User: I'd like to learn what makes an antibody better against this target, one mutation at a time. The target is an ACT domain-containing protein from Aerococcaceae, and its sequence is:
MKAFISVSGKDRVGILASVSTLCQQYNANILDVSQTILDDYFTMGMLVSIDQLSASFSDFQDALQTKISDMQIHVMHEDSFTAMQRI
The starting antibody, heavy chain then light chain, is:
VH: QVQLQQPGAELVKPGASVKLSCKASGYTFTIYEMNWVKQRPGQGLEWIGNIYPLVGLANYNERFKSKATLTVDTSSSTAYMQLSSLTSDDSAVYYCARDGKFTLTPEYWGQGTLVTVSA VL: EIVMTQAAPSVPVTPGESVSISCRSSKSLVNFYGKLILYWFLQRPGQSPQLLIYRATKRASGVPDRFSGSGSGTAFTLRISRVEAEDVGVYYCLQDLDDRLTFGAGTKLELK

Predicted starting complex, target first:
Amino acid sequence: MKAFISVSGKDRVGILASVSTLCQQYNANILDVSQTILDDYFTMGMLVSIDQLSASFSDFQDALQTKISDMQIHVMHEDSFTAMQRI
Amino acid sequence: QVQLQQPGAELVKPGASVKLSCKASGYTFTIYEMNWVKQRPGQGLEWIGNIYPLVGLANYNERFKSKATLTVDTSSSTAYMQLSSLTSDDSAVYYCARDGKFTLTPEYWGQGTLVTVSA
Amino acid sequence: EIVMTQAAPSVPVTPGESVSISCRSSKSLVNFYGKLILYWFLQRPGQSPQLLIYRATKRASGVPDRFSGSGSGTAFTLRISRVEAEDVGVYYCLQDLDDRLTFGAGTKLELK
């Protein structure tokens, strides 16, 4: 079971560090990370394993949305992005 | 039981440096950020900065970036703050405080170290 | 920098009464998901700060239900019903919207 985390907004120090730390706290193993800074705009995609989460998925999502308060962060179940396949 | 152990007091001379310790126990040290907070006698709380021990990245309040340096030693589960070029304005209690897992704010506090800068 | 203002430096109270402590921020503390990134702390005499309320309205573990938080955008209130002697101390609000924590100056609760 995997989840995809996307983060976007105005770049600042500590975004990757804070997301990575929360993943470790919730036992979400980081599988892959891709990030780009274009001008002063930050974007990051992160794939994590959620098989061994130490809390509910909603608690994990809530923690990310609270900690990354100054950016858009979206957390998507594998089932959700599988359902996004085109007809 | 999360515990943050700080020395009770440090007496230092003007112009010197001091390195304050915060020894953590009862949790996995590397996966929670550590904050440092200053409180001058009879005054309020002032955030100095934080450090993410997993990666060693520190963020500073702009007022303290030339005064304080935050580091960690993960092998001893200890956070450090070095204060440089000490003056009487640096006389204060200095707390370390760990973020809570669900609260995501400084929830577990050390007892503080009283730094006294005296000629 | 987000400035936090606690206009009252002290509030006298008689035990058993209710009291409200106010905090204002220079910028809205509502994040993209509608969460209020505002916290309340109590520092009793001679003690370290203790977290009371997180995300404006939620009580931390072990905090009695006579403590409650409310507010919107830039104006926040901590309410203490049936004040007890152990509630004496300095109350601080804190914001953490931009990973640059700022405290209010504190409001001292005093028994009269």
Where does it bind?

Model: It sits across two helical stretches of the target, roughly Ala17 to Tyr26 and Asp59 to Lys67, with the strand at Gln72 to His74 and loops around Arg12 to Gly14, Ser54 to Ala55 and Ile68 to Met71. The surface is largely polar, with charges at Arg12, Asp59, Asp62, Lys67 and Asp70 and small greasy patches between them. Antibody residues are numbered straight along each chain. Every structure and binding outcome we discuss is computed, not measured at the bench.

User: First trial: heavy Glu33 to Ile. Keep or toss, binding-wise?

Model: Heavy Glu33, in CDR-H1, starts with a salt bridge to target Lys67. Either: predicted binding is about the same, so the running best stays as it is. Ile33 has only marginal contact with target Gln25 and Lys67. The lost charge pair may be offset by light Asp96, which now forms its own salt bridge with Lys67.

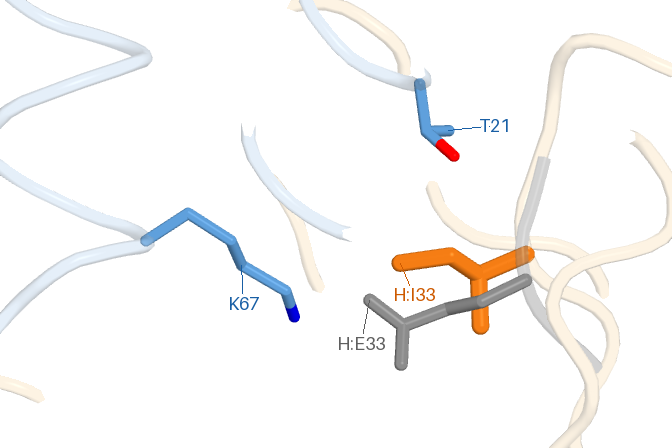
Heavy Glu33 to Ile, with the old side chain in gray, the new one in orange and target residues Thr21 and Lys67 in blue. Dashes in these pictures mark polar contacts in a single prediction; the text follows the consensus of the predictions, so the two can differ.

User: I wonder if you could help me understand the effect of light Asn31 to Gln on how well the antibody recognises the target.

Model: Light Asn31, in CDR-L1, hydrogen-bonds to the backbone of target Gln65 and to Ser69, and also packs against Ser69. Recognition is predicted to suffer, and the mutation is dropped. The model can't settle on a position for Gln31. Gln carries the same amide on a longer side chain, so the extra length probably fits this spot poorly.

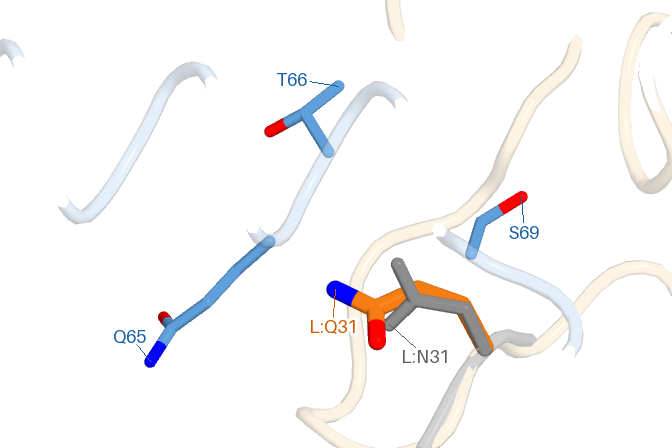
Light Asn31 to Gln, beside target residues Gln65, Thr66 and Ser69.

User: Assess whether light Tyr33 to Arg damages binding to the target.

Model: In CDR-L1, light Tyr33 packs on target Gln65 and Ile73 and hydrogen-bonds to the backbone of Ile73. The mutation does no damage; predicted binding improves by a large margin, and Arg33 is carried forward. Arg33 keeps the packing on Gln65 and the bond to the Ile73 backbone, and adds a hydrogen bond to His74. That extra polar contact is a likely part of the gain, even though light Arg55 loses its salt bridge with Asp62.

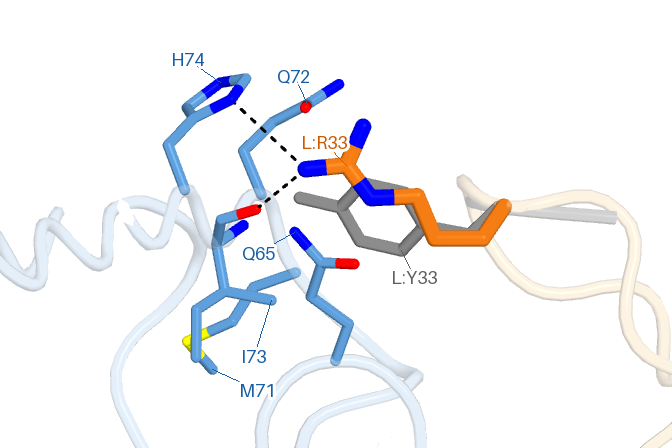
Light Tyr33 to Arg, with target residues Gln65, Met71, Gln72, Ile73 and His74.

User: Next, a double: heavy Tyr52 to Phe with heavy Lys101 to Gln. Would this variant bind the target weaker than the running best, or stronger?

Model: Heavy Tyr52, in CDR-H2, packs on target Ala17 and Ser18, while heavy Lys101, in CDR-H3, packs on Tyr26. Weaker, by prediction, so neither mutation is kept. Phe52 holds the same packing, and Gln101 even gains hydrogen bonds at Gln25 and Tyr26. The losses are next door, where heavy Leu54 and Val55 let go of Ser20, Gln24 and Ala17. That may explain the drop, but this trial can't say which mutation is to blame.

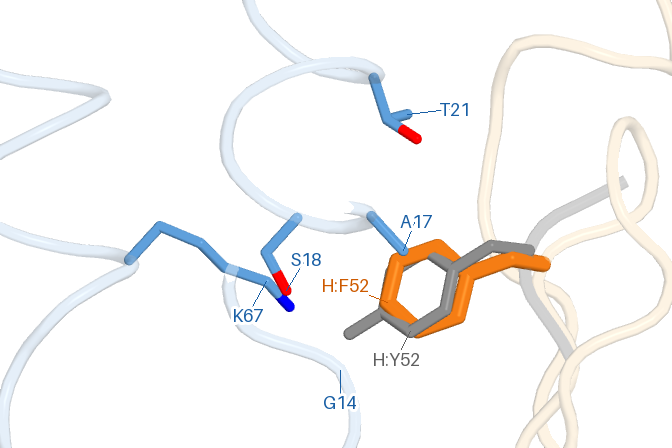
Heavy Tyr52 to Phe from the double mutant, near target residues Gly14, Ala17, Ser18, Thr21 and Lys67.

User: Then take heavy Tyr52 to Phe alone. Keep or toss, binding-wise?

Model: The starting point is unchanged: Tyr52 packs on target Ala17 and Ser18. Toss; predicted binding worsens even without the change at 101. Phe52 again keeps its own packing, but heavy Leu54, Val55 and Leu57 lose contacts with Ser20 and Ala17. The likely cost is looser packing by these neighbours, rather than anything Phe52 itself gives up.

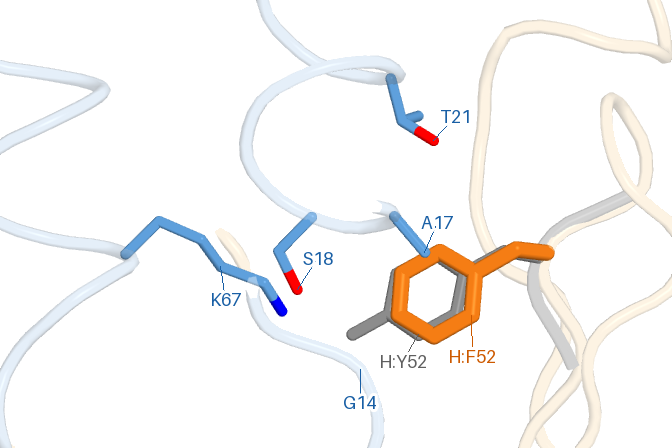
Heavy Tyr52 to Phe as a single mutation, near target residues Gly14, Ala17, Ser18, Thr21 and Lys67.

User: I wonder how light Arg33 to Leu, together with light Asp99 to Asn, affects recognition of the target.

Model: Light Arg33 now packs on target Gln65 and hydrogen-bonds to the Ile73 backbone and to His74. Light Asp99, in CDR-L3, has a salt bridge with Lys67. Recognition is predicted to suffer badly, and the running best stands. Leu33 keeps only the packing on Gln65, since its side chain can't hydrogen-bond. Asn99 packs on Arg12 instead of pairing with Lys67. Both losses could matter, and the trial doesn't separate them.

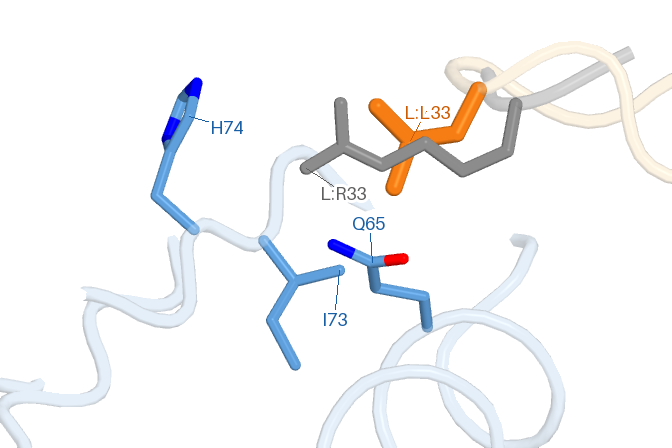
Light Arg33 to Leu, facing target residues Gln65, Ile73 and His74.

User: Assess whether heavy Leu54 to Phe plus light Asp98 to Glu damages binding to the target.

Model: Heavy Leu54, in CDR-H2, packs on target Ser20 and Gln24; light Asp98, in CDR-L3, packs on Asp70. The pair does damage: predicted binding falls a long way, and both mutations are dropped. Phe54 keeps Gln24 but loses Ser20, while Glu98 still lies against Asp70. The bulkier ring may sit less well at 54, but the contacts don't fully explain so large a drop, and the two mutations are not separated.

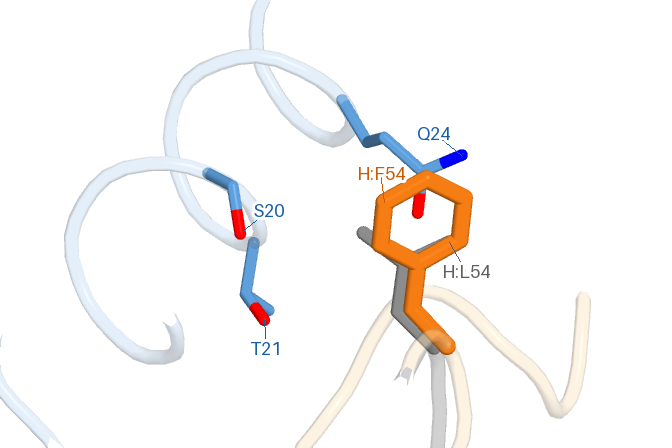
Heavy Leu54 to Phe, beside target residues Ser20, Thr21 and Gln24.

User: Would a variant with heavy Leu54 to Asp and heavy Leu104 to Gln bind the target weaker than the running best, or stronger?

Model: Leu54 packs on target Ser20 and Gln24, and heavy Leu104, in CDR-H3, packs on Thr66 and Lys67. Stronger, by prediction, so both mutations are carried forward. Asp54 hydrogen-bonds to Gln24. Gln104 packs on Leu22, Ala63 and Lys67 and hydrogen-bonds to Gln25 and Lys67. Polar side chains probably suit these polar neighbours better than Leu does, though the credit can't be divided between the two.

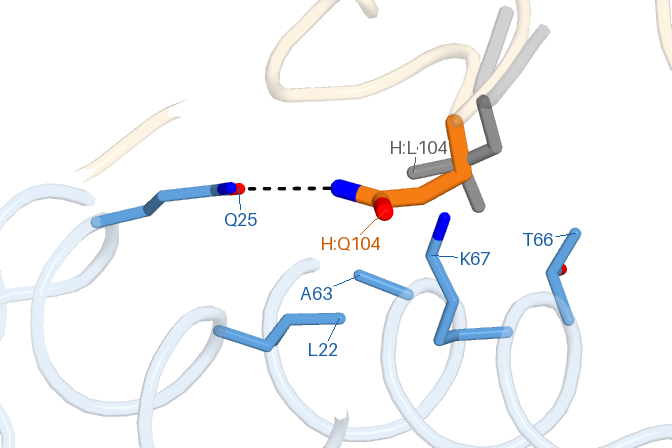
Heavy Leu104 to Gln, among target residues Leu22, Gln25, Ala63, Thr66 and Lys67.

User: On that new running best, light Arg33 to Tyr with light Lys58 to Asn: keep or toss, binding-wise?

Model: Arg33 packs on target Gln65 and Ile73 and hydrogen-bonds to His74. Light Lys58, in CDR-L2, has no steady contact with the target. Toss; predicted binding worsens. Tyr33 keeps the packing and hydrogen-bonds to the backbones of Met71 and Ile73, but loses His74. Asn58 touches nothing steadily either. The lost His74 contact is a plausible cause, though the pair leaves some doubt.

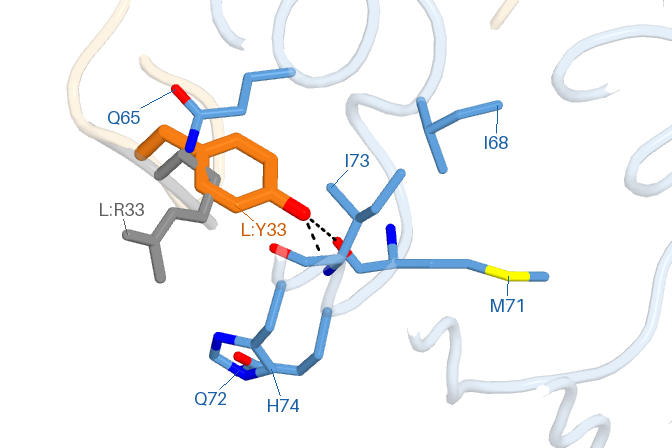
Light Arg33 to Tyr from the double mutant, with target residues Gln65, Ile68, Met71, Gln72, Ile73 and His74.

User: Could you help me understand what heavy Tyr52 to Arg does to recognition of the target?

Model: In the running best, Tyr52 packs on target Ala17, Ser18 and Thr21 and hydrogen-bonds to Ser18. Recognition is predicted to suffer, so Tyr52 stays. Arg52 keeps the bond to Ser18 and adds one to the backbone of Gly14, but its packing is gone and it lies close to Arg12. Two positive charges near each other, in place of an aromatic ring on a small patch, are the likely problem.

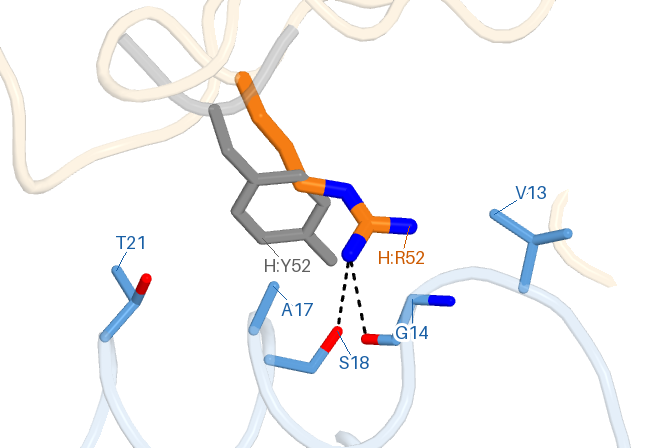
Heavy Tyr52 to Arg, near target residues Val13, Gly14, Ala17, Ser18 and Thr21.

User: Assess whether heavy Tyr52 to Gln with light Asn31 to His damages binding to the target.

Model: Tyr52 has the packing and Ser18 bond just described; light Asn31 bonds to the Gln65 backbone and to Ser69, and packs on Ser69. It does: predicted binding drops sharply, and neither mutation is kept. Gln52 retains the Ser18 bond without the packing. His31 packs on Gln65 and Ser69 and bonds to the backbones of Ile68 and Met71, giving up Asn31's own hydrogen bonds. Losing the ring at 52 probably hurts, but the shares can't be split.

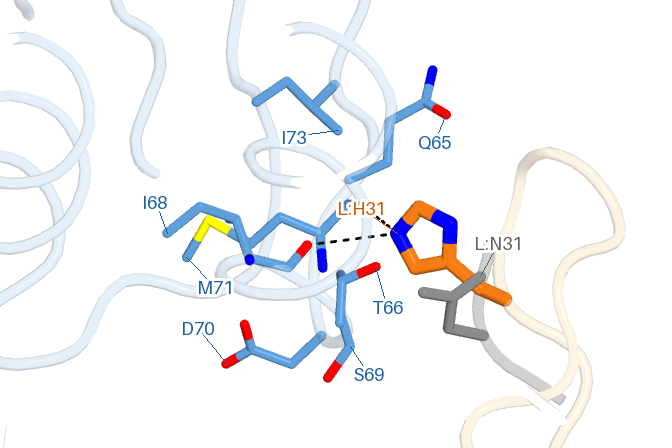
Light Asn31 to His, among target residues Gln65, Thr66, Ile68, Ser69, Asp70, Met71 and Ile73.

User: Would heavy Asp99 to Glu plus heavy Phe102 to Asn bind the target weaker than the running best, or stronger?

Model: Both are in CDR-H3. Asp99 has a salt bridge with target Lys67, and Phe102 packs on Ala55 and Asp59. Weaker, by prediction, and the running best holds. Glu99 keeps the salt bridge, whereas Asn102 loses that packing and only grazes Tyr26. The missing aromatic surface is the more visible loss, but Glu99 can't be cleared.

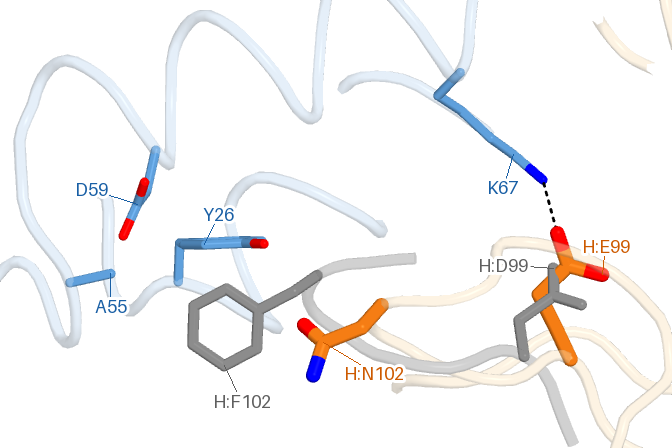
Heavy Asp99 to Glu and heavy Phe102 to Asn, with target residues Tyr26, Ala55, Asp59 and Lys67.

User: Now light Arg33 to Tyr without the change at 58. Keep or toss, binding-wise?

Model: Arg33 still packs on target Gln65 and Ile73 and bonds to His74. Toss; predicted binding worsens with this mutation alone. Tyr33 again bonds to the backbones of Met71 and Ile73 but not to His74, and heavy Gln104 loses its hydrogen bond to Lys67. The His74 contact probably matters more than the extra backbone bonds.

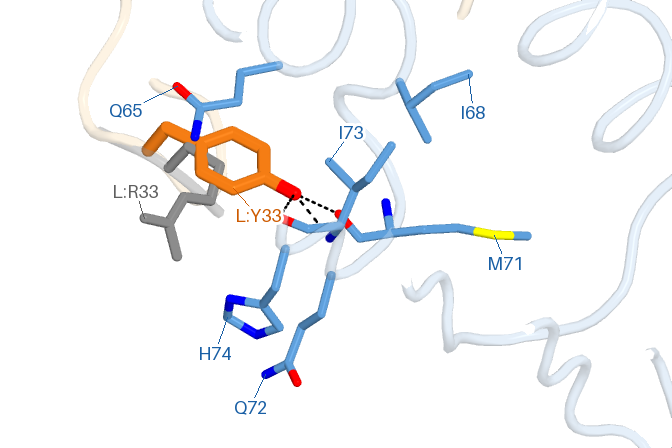
Light Arg33 to Tyr as a single mutation, with target residues Gln65, Ile68, Met71, Gln72, Ile73 and His74.

User: I wonder what heavy Asp54 to Gln with heavy Gln104 to Leu does to recognition of the target.

Model: Asp54 hydrogen-bonds to target Gln24; Gln104 packs on Leu22, Ala63 and Lys67 and bonds to Gln25 and Lys67. Recognition is predicted to suffer, so both residues stay. Gln54 merely packs on Gln24, and Leu104 packs on Thr66 and Lys67 with no hydrogen bonds. The lost polar contacts are the likely reason, shared between the two positions.

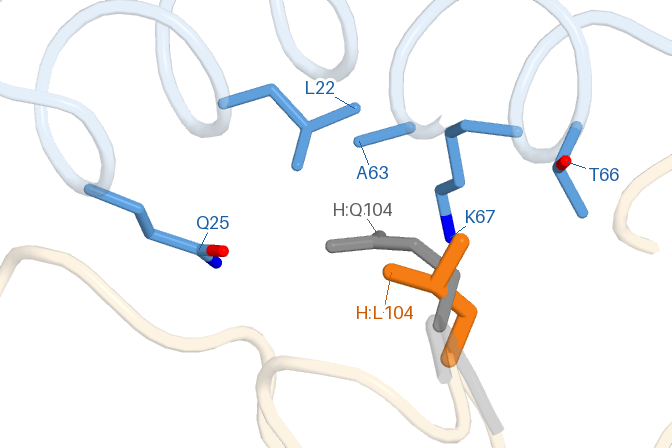
Heavy Gln104 to Leu, among target residues Leu22, Gln25, Ala63, Thr66 and Lys67.

User: Assess whether heavy Tyr52 to Phe with light Asp99 to Asn damages binding to the target.

Model: Tyr52 packs on target Ala17, Ser18 and Thr21 and bonds to Ser18, while light Asp99 now has no steady contact. It doesn't; predicted binding improves, and both mutations are carried forward. Phe52 keeps all the packing but not the hydrogen bond, and Asn99 packs on Arg12. Phe52 alone was predicted to be worse in an earlier background, before Asp54 and Gln104. The contacts don't show whether the new background or Asn99 makes the difference.

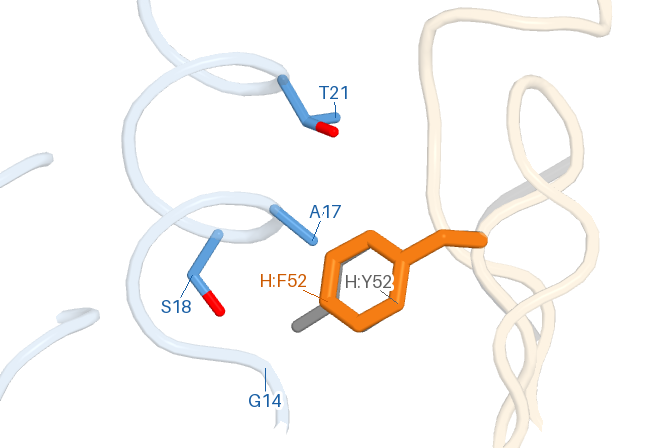
Heavy Tyr52 to Phe, near target residues Gly14, Ala17, Ser18 and Thr21.

User: Which design comes out on top overall?

Model: That one, the product of the final trial. It is predicted to bind far better than the start, and it differs by heavy Tyr52 to Phe, Leu54 to Asp and Leu104 to Gln, and light Tyr33 to Arg and Asp99 to Asn. Its sequence, heavy chain then light chain, is:
VH: QVQLQQPGAELVKPGASVKLSCKASGYTFTIYEMNWVKQRPGQGLEWIGNIFPDVGLANYNERFKSKATLTVDTSSSTAYMQLSSLTSDDSAVYYCARDGKFTQTPEYWGQGTLVTVSA VL: EIVMTQAAPSVPVTPGESVSISCRSSKSLVNFRGKLILYWFLQRPGQSPQLLIYRATKRASGVPDRFSGSGSGTAFTLRISRVEAEDVGVYYCLQDLDNRLTFGAGTKLELK

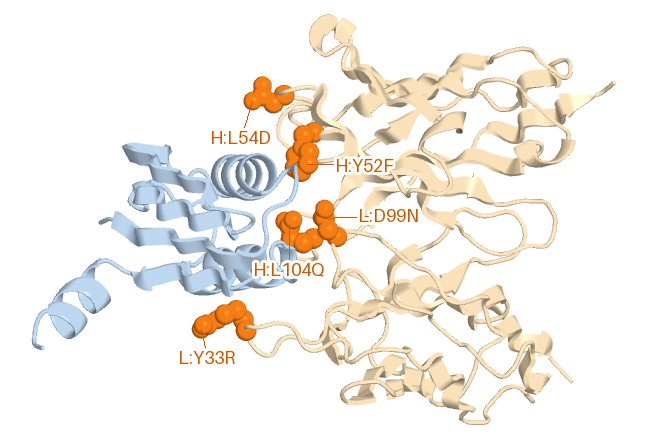
The whole final complex, with the target in pale blue, the antibody in pale orange and the side chains that differ from the start as orange spheres.

User: So what does this target want from a binder?

Model: The predictions favor a long, charged side chain that can hydrogen-bond at light 33: Arg reaches target His74, and going back to Tyr costs binding even as a single mutation. At light 31 they favor compact Asn; Gln alone is worse, and His fares badly in company. Heavy 52 wants an aromatic ring on Ala17, Ser18 and Thr21. Avoid Arg there, near Arg12, and be wary of Gln. Whether Tyr or Phe is better seems to depend on the rest of the design.

Heavy 54 and 104 favor Asp and Gln over the greasy residues tried, but they changed together, so treat them as a pair. Target Lys67 attracts acidic partners, with heavy Glu33 and Asp99 both pairing with it in the final model, yet Ile at 33 made little difference, so no single salt bridge there looks essential. Keeping Phe at heavy 102 against Ala55 and Asp59 is sensible but less certain, and Asn at light 99 is supported only alongside Phe52.